# A nanobody against the helical face of a bacterial acyltransferase

A phenylalanine stands out on one helical face of this bacterial acyltransferase, with side chains from several parts of our starting nanobody gathered around its ring. All structures and binding effects here are computed; none has been measured.

The target: MRSMKKAFYMFIELILRVVISPYFRASVLRIFGAKIGRNVRIYEIKLINLDSGFSNLEVGSDVHIGTGCCIDLKARVNIGDGTVISPNVTILTHSDPGSYHGSPICNFFPPFEAEVLIKEHCWIGANSTILAGSVINAKAVVGACSLVRGKLDGDSLYIGVPVKKVKSL

The starting nanobody: QVQLVESGGGLVQAGGSLRLSCAASGSNFRFFLVGWYRQAPGKERELVAAIFVSLGITYYADSVKGRFTISRDNAKNTVYLQMNSLKPEDTAVYYCAALGTSDPLLYWGQGTQVTVSS

Backbone model:
Amino acid sequence: MRSMKKAFYMFIELILRVVISPYFRASVLRIFGAKIGRNVRIYEIKLINLDSGFSNLEVGSDVHIGTGCCIDLKARVNIGDGTVISPNVTILTHSDPGSYHGSPICNFFPPFEAEVLIKEHCWIGANSTILAGSVINAKAVVGACSLVRGKLDGDSLYIGVPVKKVKSL
Amino acid sequence: QVQLVESGGGLVQAGGSLRLSCAASGSNFRFFLVGWYRQAPGKERELVAAIFVSLGITYYADSVKGRFTISRDNAKNTVYLQMNSLKPEDTAVYYCAALGTSDPLLYWGQGTQVTVSS
Repeated sequence: MRSMKKAFYMFIELILRVVISPYFRASVLRIFGAKIGRNVRIYEIKLINLDSGFSNLEVGSDVHIGTGCCIDLKARVNIGDGTVISPNVTILTHSDPGSYHGSPICNFFPPFEAEVLIKEHCWIGANSTILAGSVINAKAVVGACSLVRGKLDGDSLYIGVPVKKVKSL
Repeated sequence: QVQLVESGGGLVQAGGSLRLSCAASGSNFRFFLVGWYRQAPGKERELVAAIFVSLGITYYADSVKGRFTISRDNAKNTVYLQMNSLKPEDTAVYYCAALGTSDPLLYWGQGTQVTVSS
């Protein structure tokens, strides 16, 4: 039953919040289906939309995910090797302005679901939001309090709401 | 060094039973979370059952619910997977993976073959 399976993973997600070690939290996620490489530190974060458990979470090696992040697993989230996600970053893989109850807003902004890809050695600044379908190419830096949508070039600094490239690195 | 050793695999007819064991070597290793996985040729490895040893909380994949039971014997530092009503689609290499109480590393066994003939 999908509902009971989803509820089980929500319960495991709650257990993960009391785990103290960020390495230990990564290991629990590995056991429950996340694809996580070596030397990954995952602090106290929230994982939402667990219909597929944690299997949509794919993280390389040498990754840091800071406290307070919220990661939407409705679709795949792939975080490449060496990437640092600062505190309170939100990663969304879907948007739905009310299709369940027939909101007229859906005529203009239909439900949308797409994976997020953050390639290797990126630095995502604190309190930033990454929207569904975003691609952040390798060695990109996103400033704090930024909104990412679309494809960002690698080896570049992006800042703002929405982000704009401010320099090459 | 911690080493996990699976045992209990083999050939069995459909409808039969097997009990897999996962034992940890190392005098100071105690199980915190243990998962049993299986991998059939050409398929991805899948989690079939797990247990939080201290909490007693268990997980089962839908494909094995009601047929498989995970349990532990803390005195022997061993986790078991009792597999009943086996089907040909249960044929796979079965692996245990374990997280200990004091070490954030995830350890894997070498695997044990389970073959269910029709």

Numbering runs sequentially along each chain, with no antibody scheme. That phenylalanine is target F32, met by the binder's L33, L47, A50 and Y59. The binder has an F32 of its own, which lies against target F24. Every replacement is in the binder, and each step is compared with the current lead, initially the starting nanobody.

## Around target F24 and F32

Binder L55 has no steady contact, while G100 and T101 in CDR3 only graze target F24. Would L55N, G100L and T101S together impair recognition? Yes, predicted recognition falls sharply, and no reliable pose emerges. The sparse original contacts do not explain why.

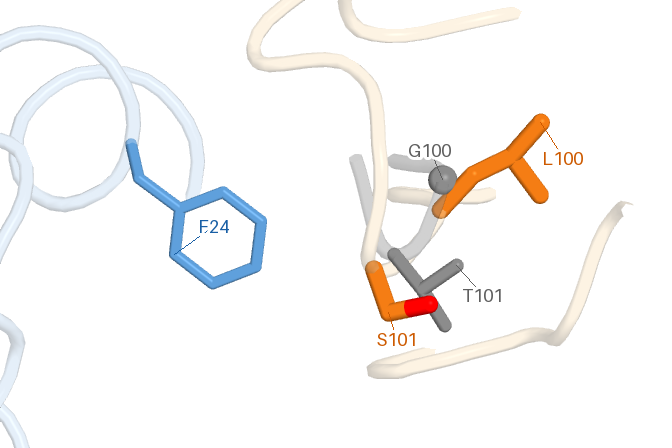
G100L and T101S near target F24, with old side chains gray, new ones orange and target residues blue. The close-ups each come from a single predicted structure, whose polar contacts are dashed; the description keeps to bonds found in a majority of the models.

Binder L33 rests on target V28, I31 and F32, and G100 skims F24. Is the L33I, G100F variant a stronger binder? Yes, it is predicted to be stronger, and it becomes the current lead. I33 keeps the same partners, F100 still only skims F24, and binder L99 now reaches target I31. Branched isoleucine or the loss of flexible glycine may settle the loops, but we cannot divide the credit.

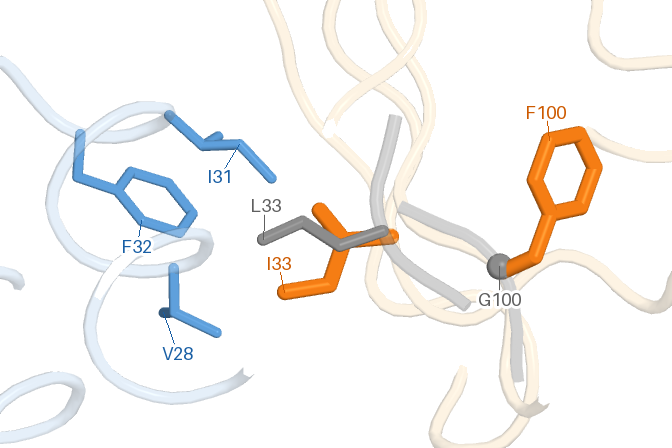
L33I and G100F, with target V28, I31 and F32.

I33 covers that same patch, A50 meets target F32, and T101 brushes F24. What do I33W, A50T and T101Y do to binding? It is predicted to become much weaker, with no dependable pose. All the new side chains are larger, so crowding is plausible.

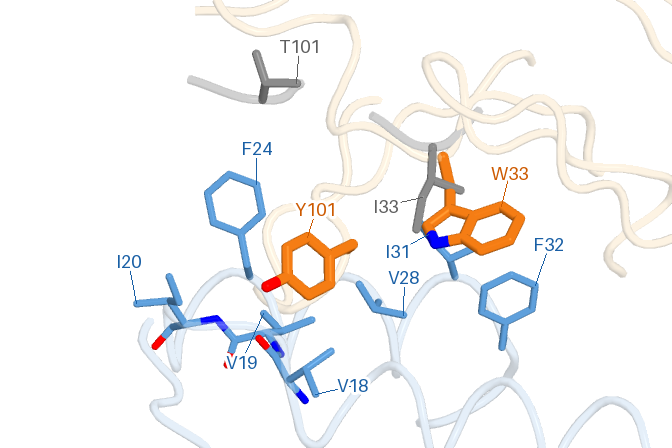
I33W and T101Y laid onto the earlier pose, with target F24, V28, I31 and F32.

Binder F32 leans on target F24, and Y59 now leans only on target F8. Suppose we claim that F32S with Y59F impairs recognition: is that true? True, and severely in the prediction, which leaves the pose uncertain. Serine gives up an aromatic surface and phenylalanine a hydroxyl; either could matter.

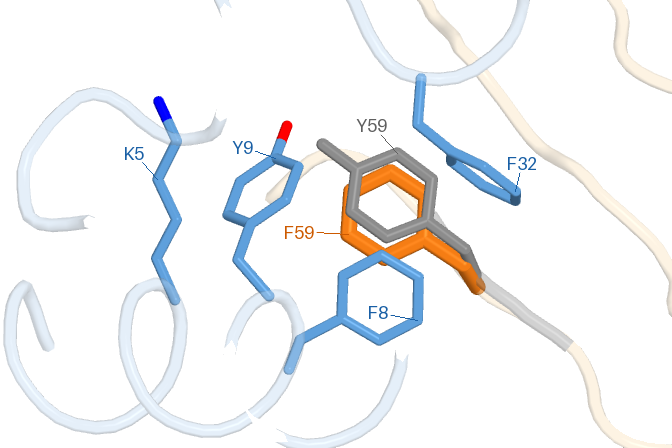
Y59F, with target K5, F8, Y9 and F32.

## The CDR3 edge at target S21, Y23 and S27

Binder F52 lies against target I12, I15 and F32, and D103 grazes F24. P104 contacts Y23 and F24, and its backbone hydrogen-bonds to target S27. Does the F52L, D103G, P104G variant bind more strongly? No, it is predicted to bind far more weakly, and cannot be placed reliably. Adjacent glycines may slacken CDR3, while leucine offers less surface than the ring it replaces.

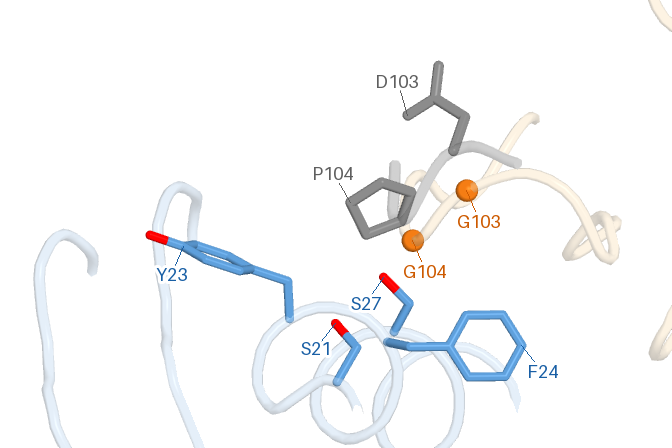
D103G and P104G, with target S21, Y23, F24 and S27.

D103 and P104 have the contacts just described, and binder L105 hardly reaches target S27. What follows from D103K, P104D and L105F? Predicted binding becomes much stronger, and this is now the current lead. D104 keeps the backbone bond to S27 and the contact with Y23, and adds a hydrogen bond to target S21. F105 settles against Y23, while K103 only grazes F24. An acceptor for the serine and a ring beside the tyrosine both make chemical sense, though neither is tested alone.

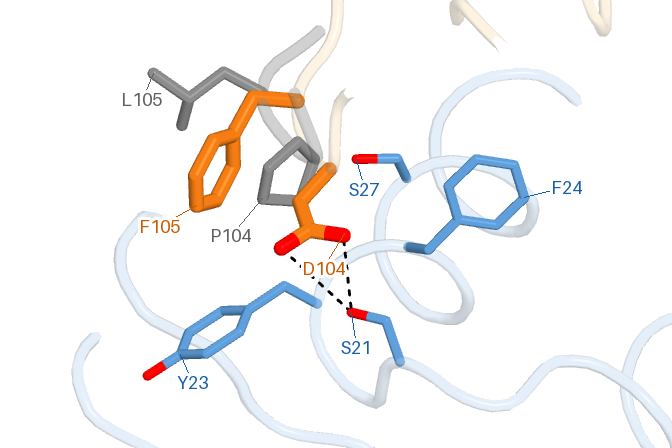
P104D and L105F, with target S21, Y23, F24 and S27.

## CDR2 and the target helix carrying F8

Binder Y59 rests on target F8, and F105 on target Y23. Is it true that Y59A with F105L impairs recognition? It is: the predicted loss is large and the pose unresolved. Removing aromatic rings from both ends of the interface probably costs too much nonpolar contact.

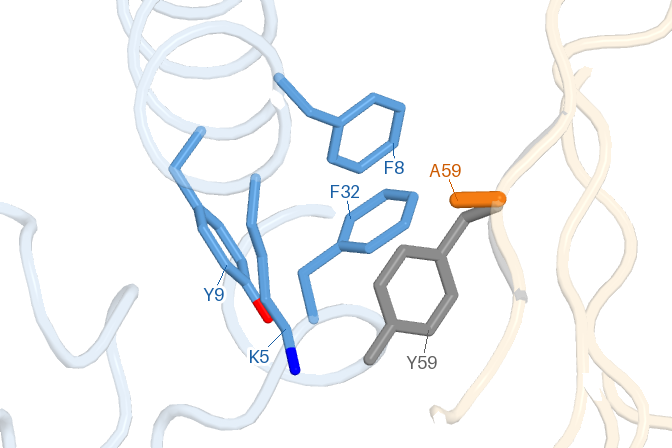
Y59A laid onto the earlier pose, with target K5, F8, Y9 and F32.

Binder I57 touches target F11, and K103 skims F24. Is the I57R, K103F variant the stronger binder? No, it is predicted to be far weaker, with no trustworthy placement. Charged arginine may suit the F11 ring less well than compact isoleucine does.

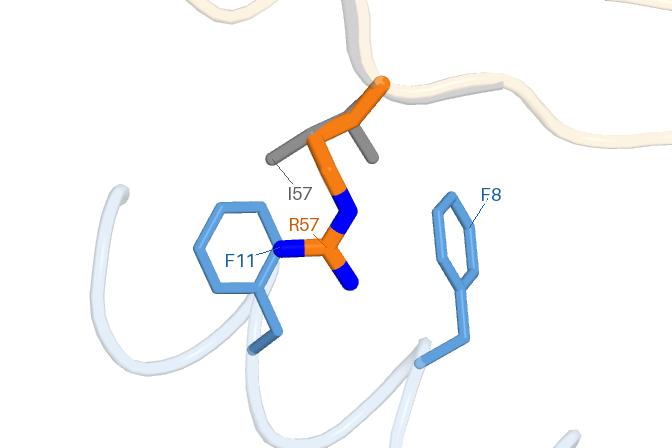
I57R laid onto the earlier pose, with target F8 and F11.

A50 meets target F32, F52 now spans F8, I12, I15 and F32, and D104 engages S21, Y23 and S27. How do A50I, F52L and D104N affect binding? Computed binding weakens greatly. N104 keeps the aspartate's contacts and I50 still meets target F32, but L52 retains only I12. Binder L47 also loses target F32, and L99 loses I31. This suggests a disturbed hydrophobic core, although the lost charge may count too.

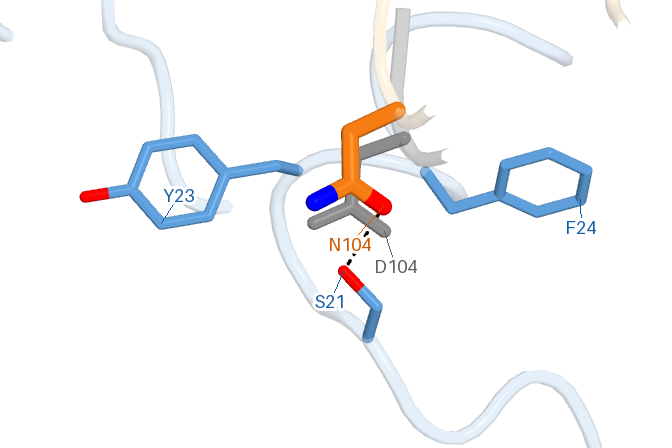
D104N, with target S21, Y23 and F24.

Binder F32 sits on target F24, Y59 sits on F8, and K103 brushes F24. Would F32W, Y59W and K103F harm recognition? Yes, heavily, according to the prediction, and no convincing pose appears. Tryptophan preserves aromatic character but may be too bulky.

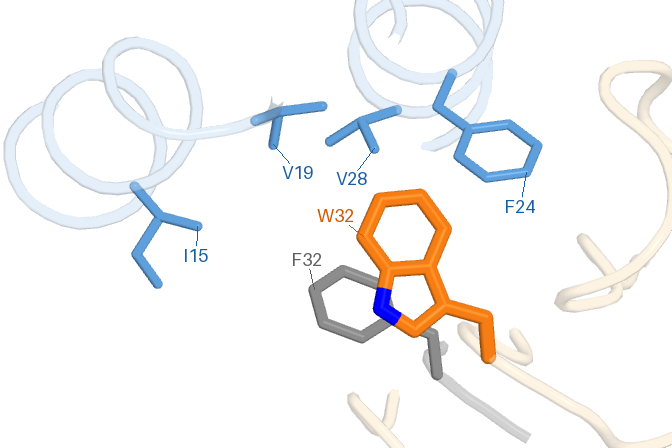
Binder F32W, with target I15, V19, F24 and V28.

Binder I33, on target V28, I31 and F32, shares that last partner with the broadly engaged F52. Do I33L and F52L make a stronger binder? No, the model gives a far weaker one with an uncertain pose. Leucine at 33 made the same contacts in the starting design, so suspicion falls more on losing the ring at 52.

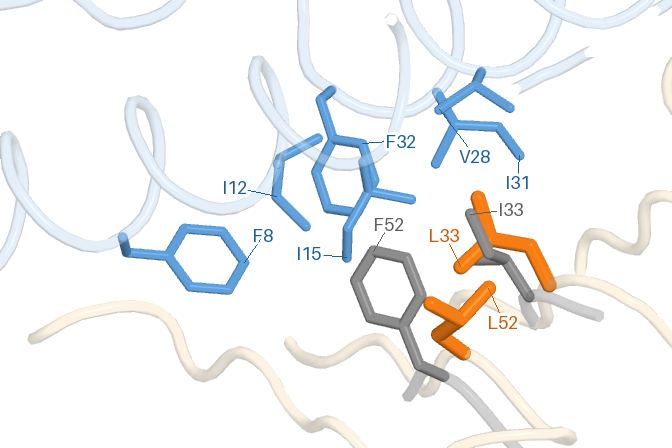
I33L and F52L, with target F8, I12, I15, V28, I31 and F32.

T58 grazes target F8, Y59 rests on it, and T101 grazes F24. What is the consequence of T58V, Y59P and T101D? Predicted binding drops steeply. V58 has no steady contact, yet P59 still meets F8, I57 gains it, and D101 still grazes F24. These contacts explain little; proline may strain the strand by removing a backbone hydrogen-bond donor.

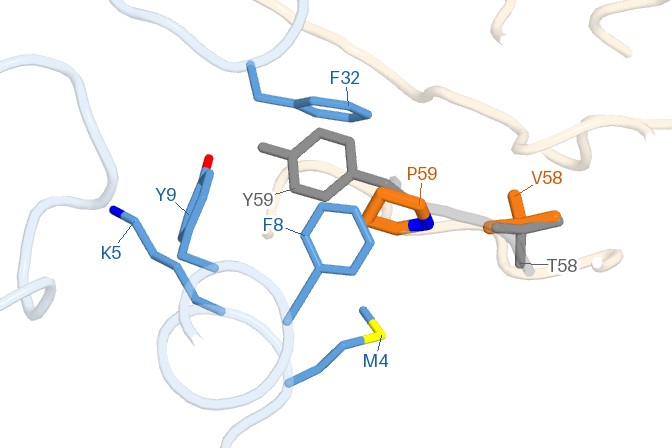
T58V and Y59P, with target K5, F8, Y9 and F32.

## CDR3 along target Y23

Binder L55 makes no steady contact, and F105 lies against target Y23. Should we expect L55Y with F105L to impair recognition? Yes, it is predicted to suffer, though less than in the preceding step. Y55 finds no steady partner either, and L105 leaves Y23 and merely brushes S27. The missing aromatic contact is the likelier cause.

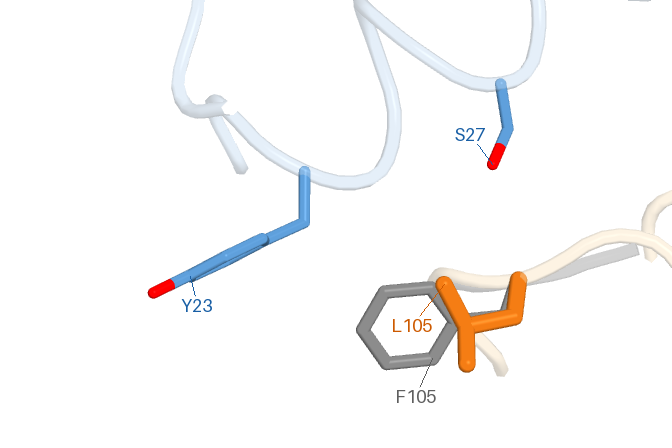
F105L, with target Y23 and S27.

I57 touches target F11, L99 covers F24, S27, V28 and I31, and D104 holds S21, Y23 and S27. Is the I57D, L99M, D104V variant stronger? No, predicted binding is far weaker and the pose unsettled. A charge now faces a nonpolar ring, and valine's side chain cannot hydrogen-bond to S21; either may contribute.

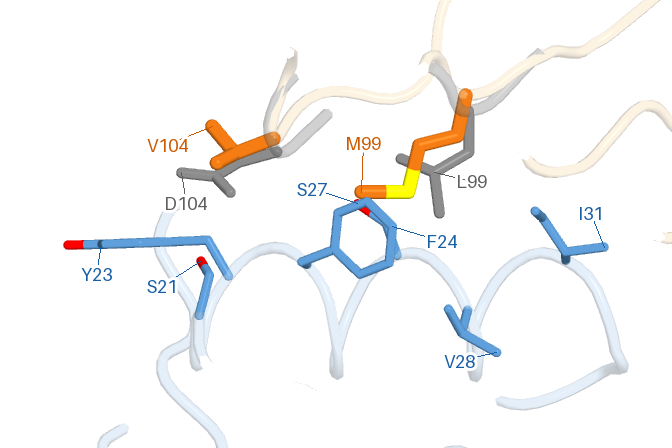
L99M and D104V laid onto the earlier pose, with target S21, Y23, F24, S27, V28 and I31.

K103 skims target F24, next to D104 and its bond to S21. What happens with K103D and D104L? Modelled binding becomes much weaker, without a credible pose. Moving the acid one place along apparently cannot substitute for it at 104, though losing the lysine may also hurt.

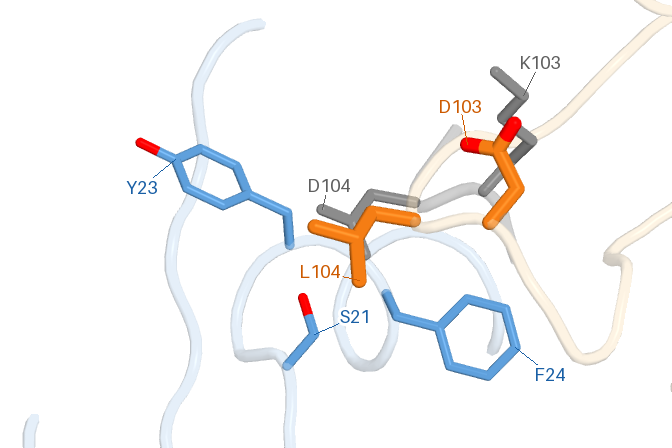
K103D and D104L, with target S21, Y23 and F24.

I33 sits on target V28, I31 and F32, K103 near F24, and D104 against S21, Y23 and S27. Do I33L, K103R and D104W impair recognition? They do in the prediction, greatly, and no firm placement results. Arginine preserves the charge, so the large tryptophan in a small polar residue's place is the more obvious suspect.

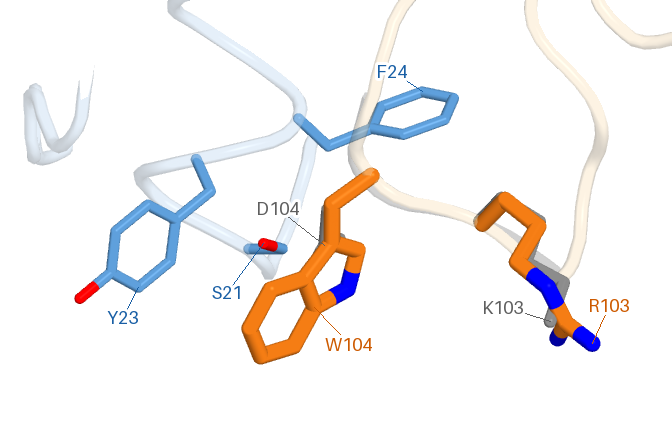
K103R and D104W, with target S21, Y23 and F24.

From those same contacts, I33L, K103D and D104P restore the starting residues. Is this variant a stronger binder? No, it is predicted to be far weaker. L33 and D103 match their predecessors' contacts. P104 keeps Y23 and the S27 backbone bond and adds F24, but lacks the bond to S21, while binder L99 loses target V28 and I31. F100 and F105 seem unable to sustain the gains by themselves.

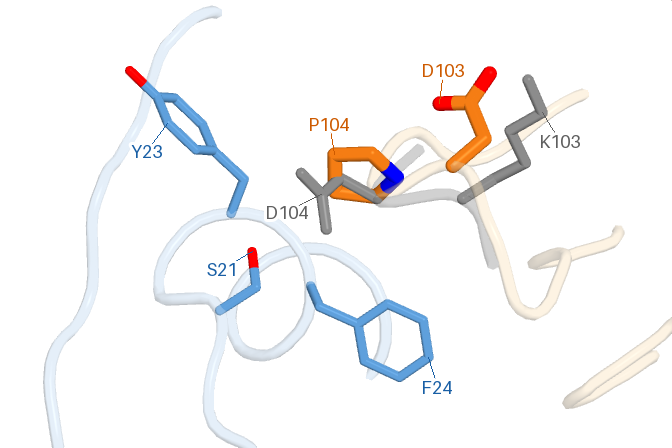
K103D and D104P, with target S21, Y23 and F24.

I57 contacts target F11, and D104 contacts S21, Y23 and S27. What do I57V and D104P mean for binding? Predicted binding weakens, though less than in the preceding step. V57 still meets F11, and P104 again trades the S21 bond for contact with F24. That trade probably costs something, although the shorter valine may share the blame.

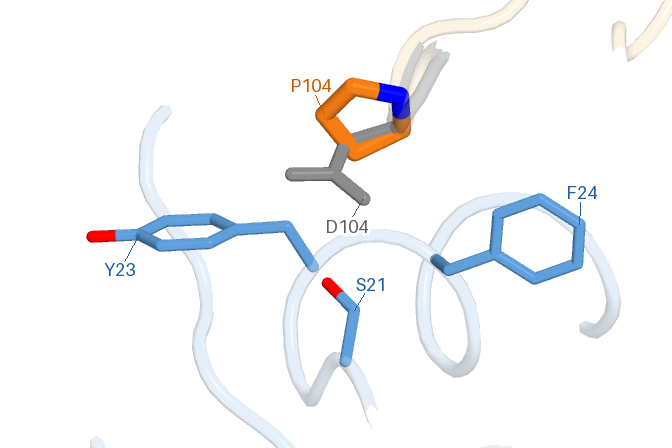
D104P, with target S21, Y23 and F24.

## What this target wants

The best design carries L33I, G100F, D103K, P104D and L105F. It is predicted to bind far better than the start, with moderate confidence in the modelled interface.

Its sequence: QVQLVESGGGLVQAGGSLRLSCAASGSNFRFFIVGWYRQAPGKERELVAAIFVSLGITYYADSVKGRFTISRDNAKNTVYLQMNSLKPEDTAVYYCAALFTSKDFLYWGQGTQVTVSS

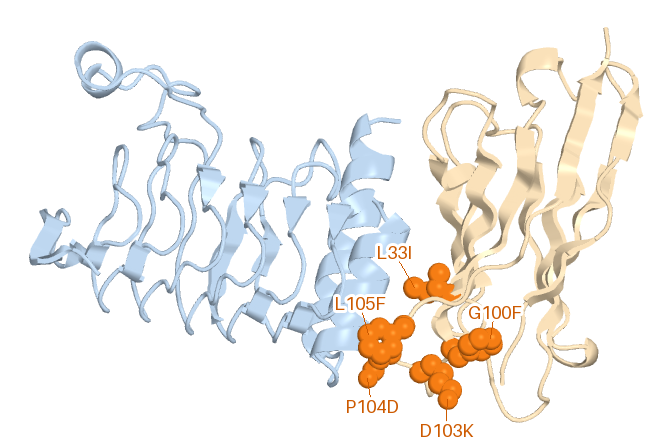
The final complex, with the target pale blue, the binder pale orange and side chains that differ from the start as orange spheres.

The predictions favor a closely fitted hydrophobic center. Binder I33 and L99 cover target V28 and I31, while L47, small A50 and aromatic F52 surround target F32. Binder F32 meets target F24, and nonpolar I57 and aromatic Y59 meet target F11 and F8. In the framework, Y37 hydrogen-bonds to the backbone of target I31, and D62 forms a salt bridge with target K5.

At the CDR3 edge, they favor a small hydrogen-bond acceptor at 104, here aspartate, facing target S21 while its backbone holds S27, and a ring at 105 against target Y23. F100 and K103 come with the gains but hardly touch the target, so their roles remain unclear.

They disfavor variants that shrink the ring at 52 or 105, put a charge at 57, replace Y59 or D104, or add tryptophan at binder 32 or 33. Because every step combines replacements, these preferences for individual positions remain inferences.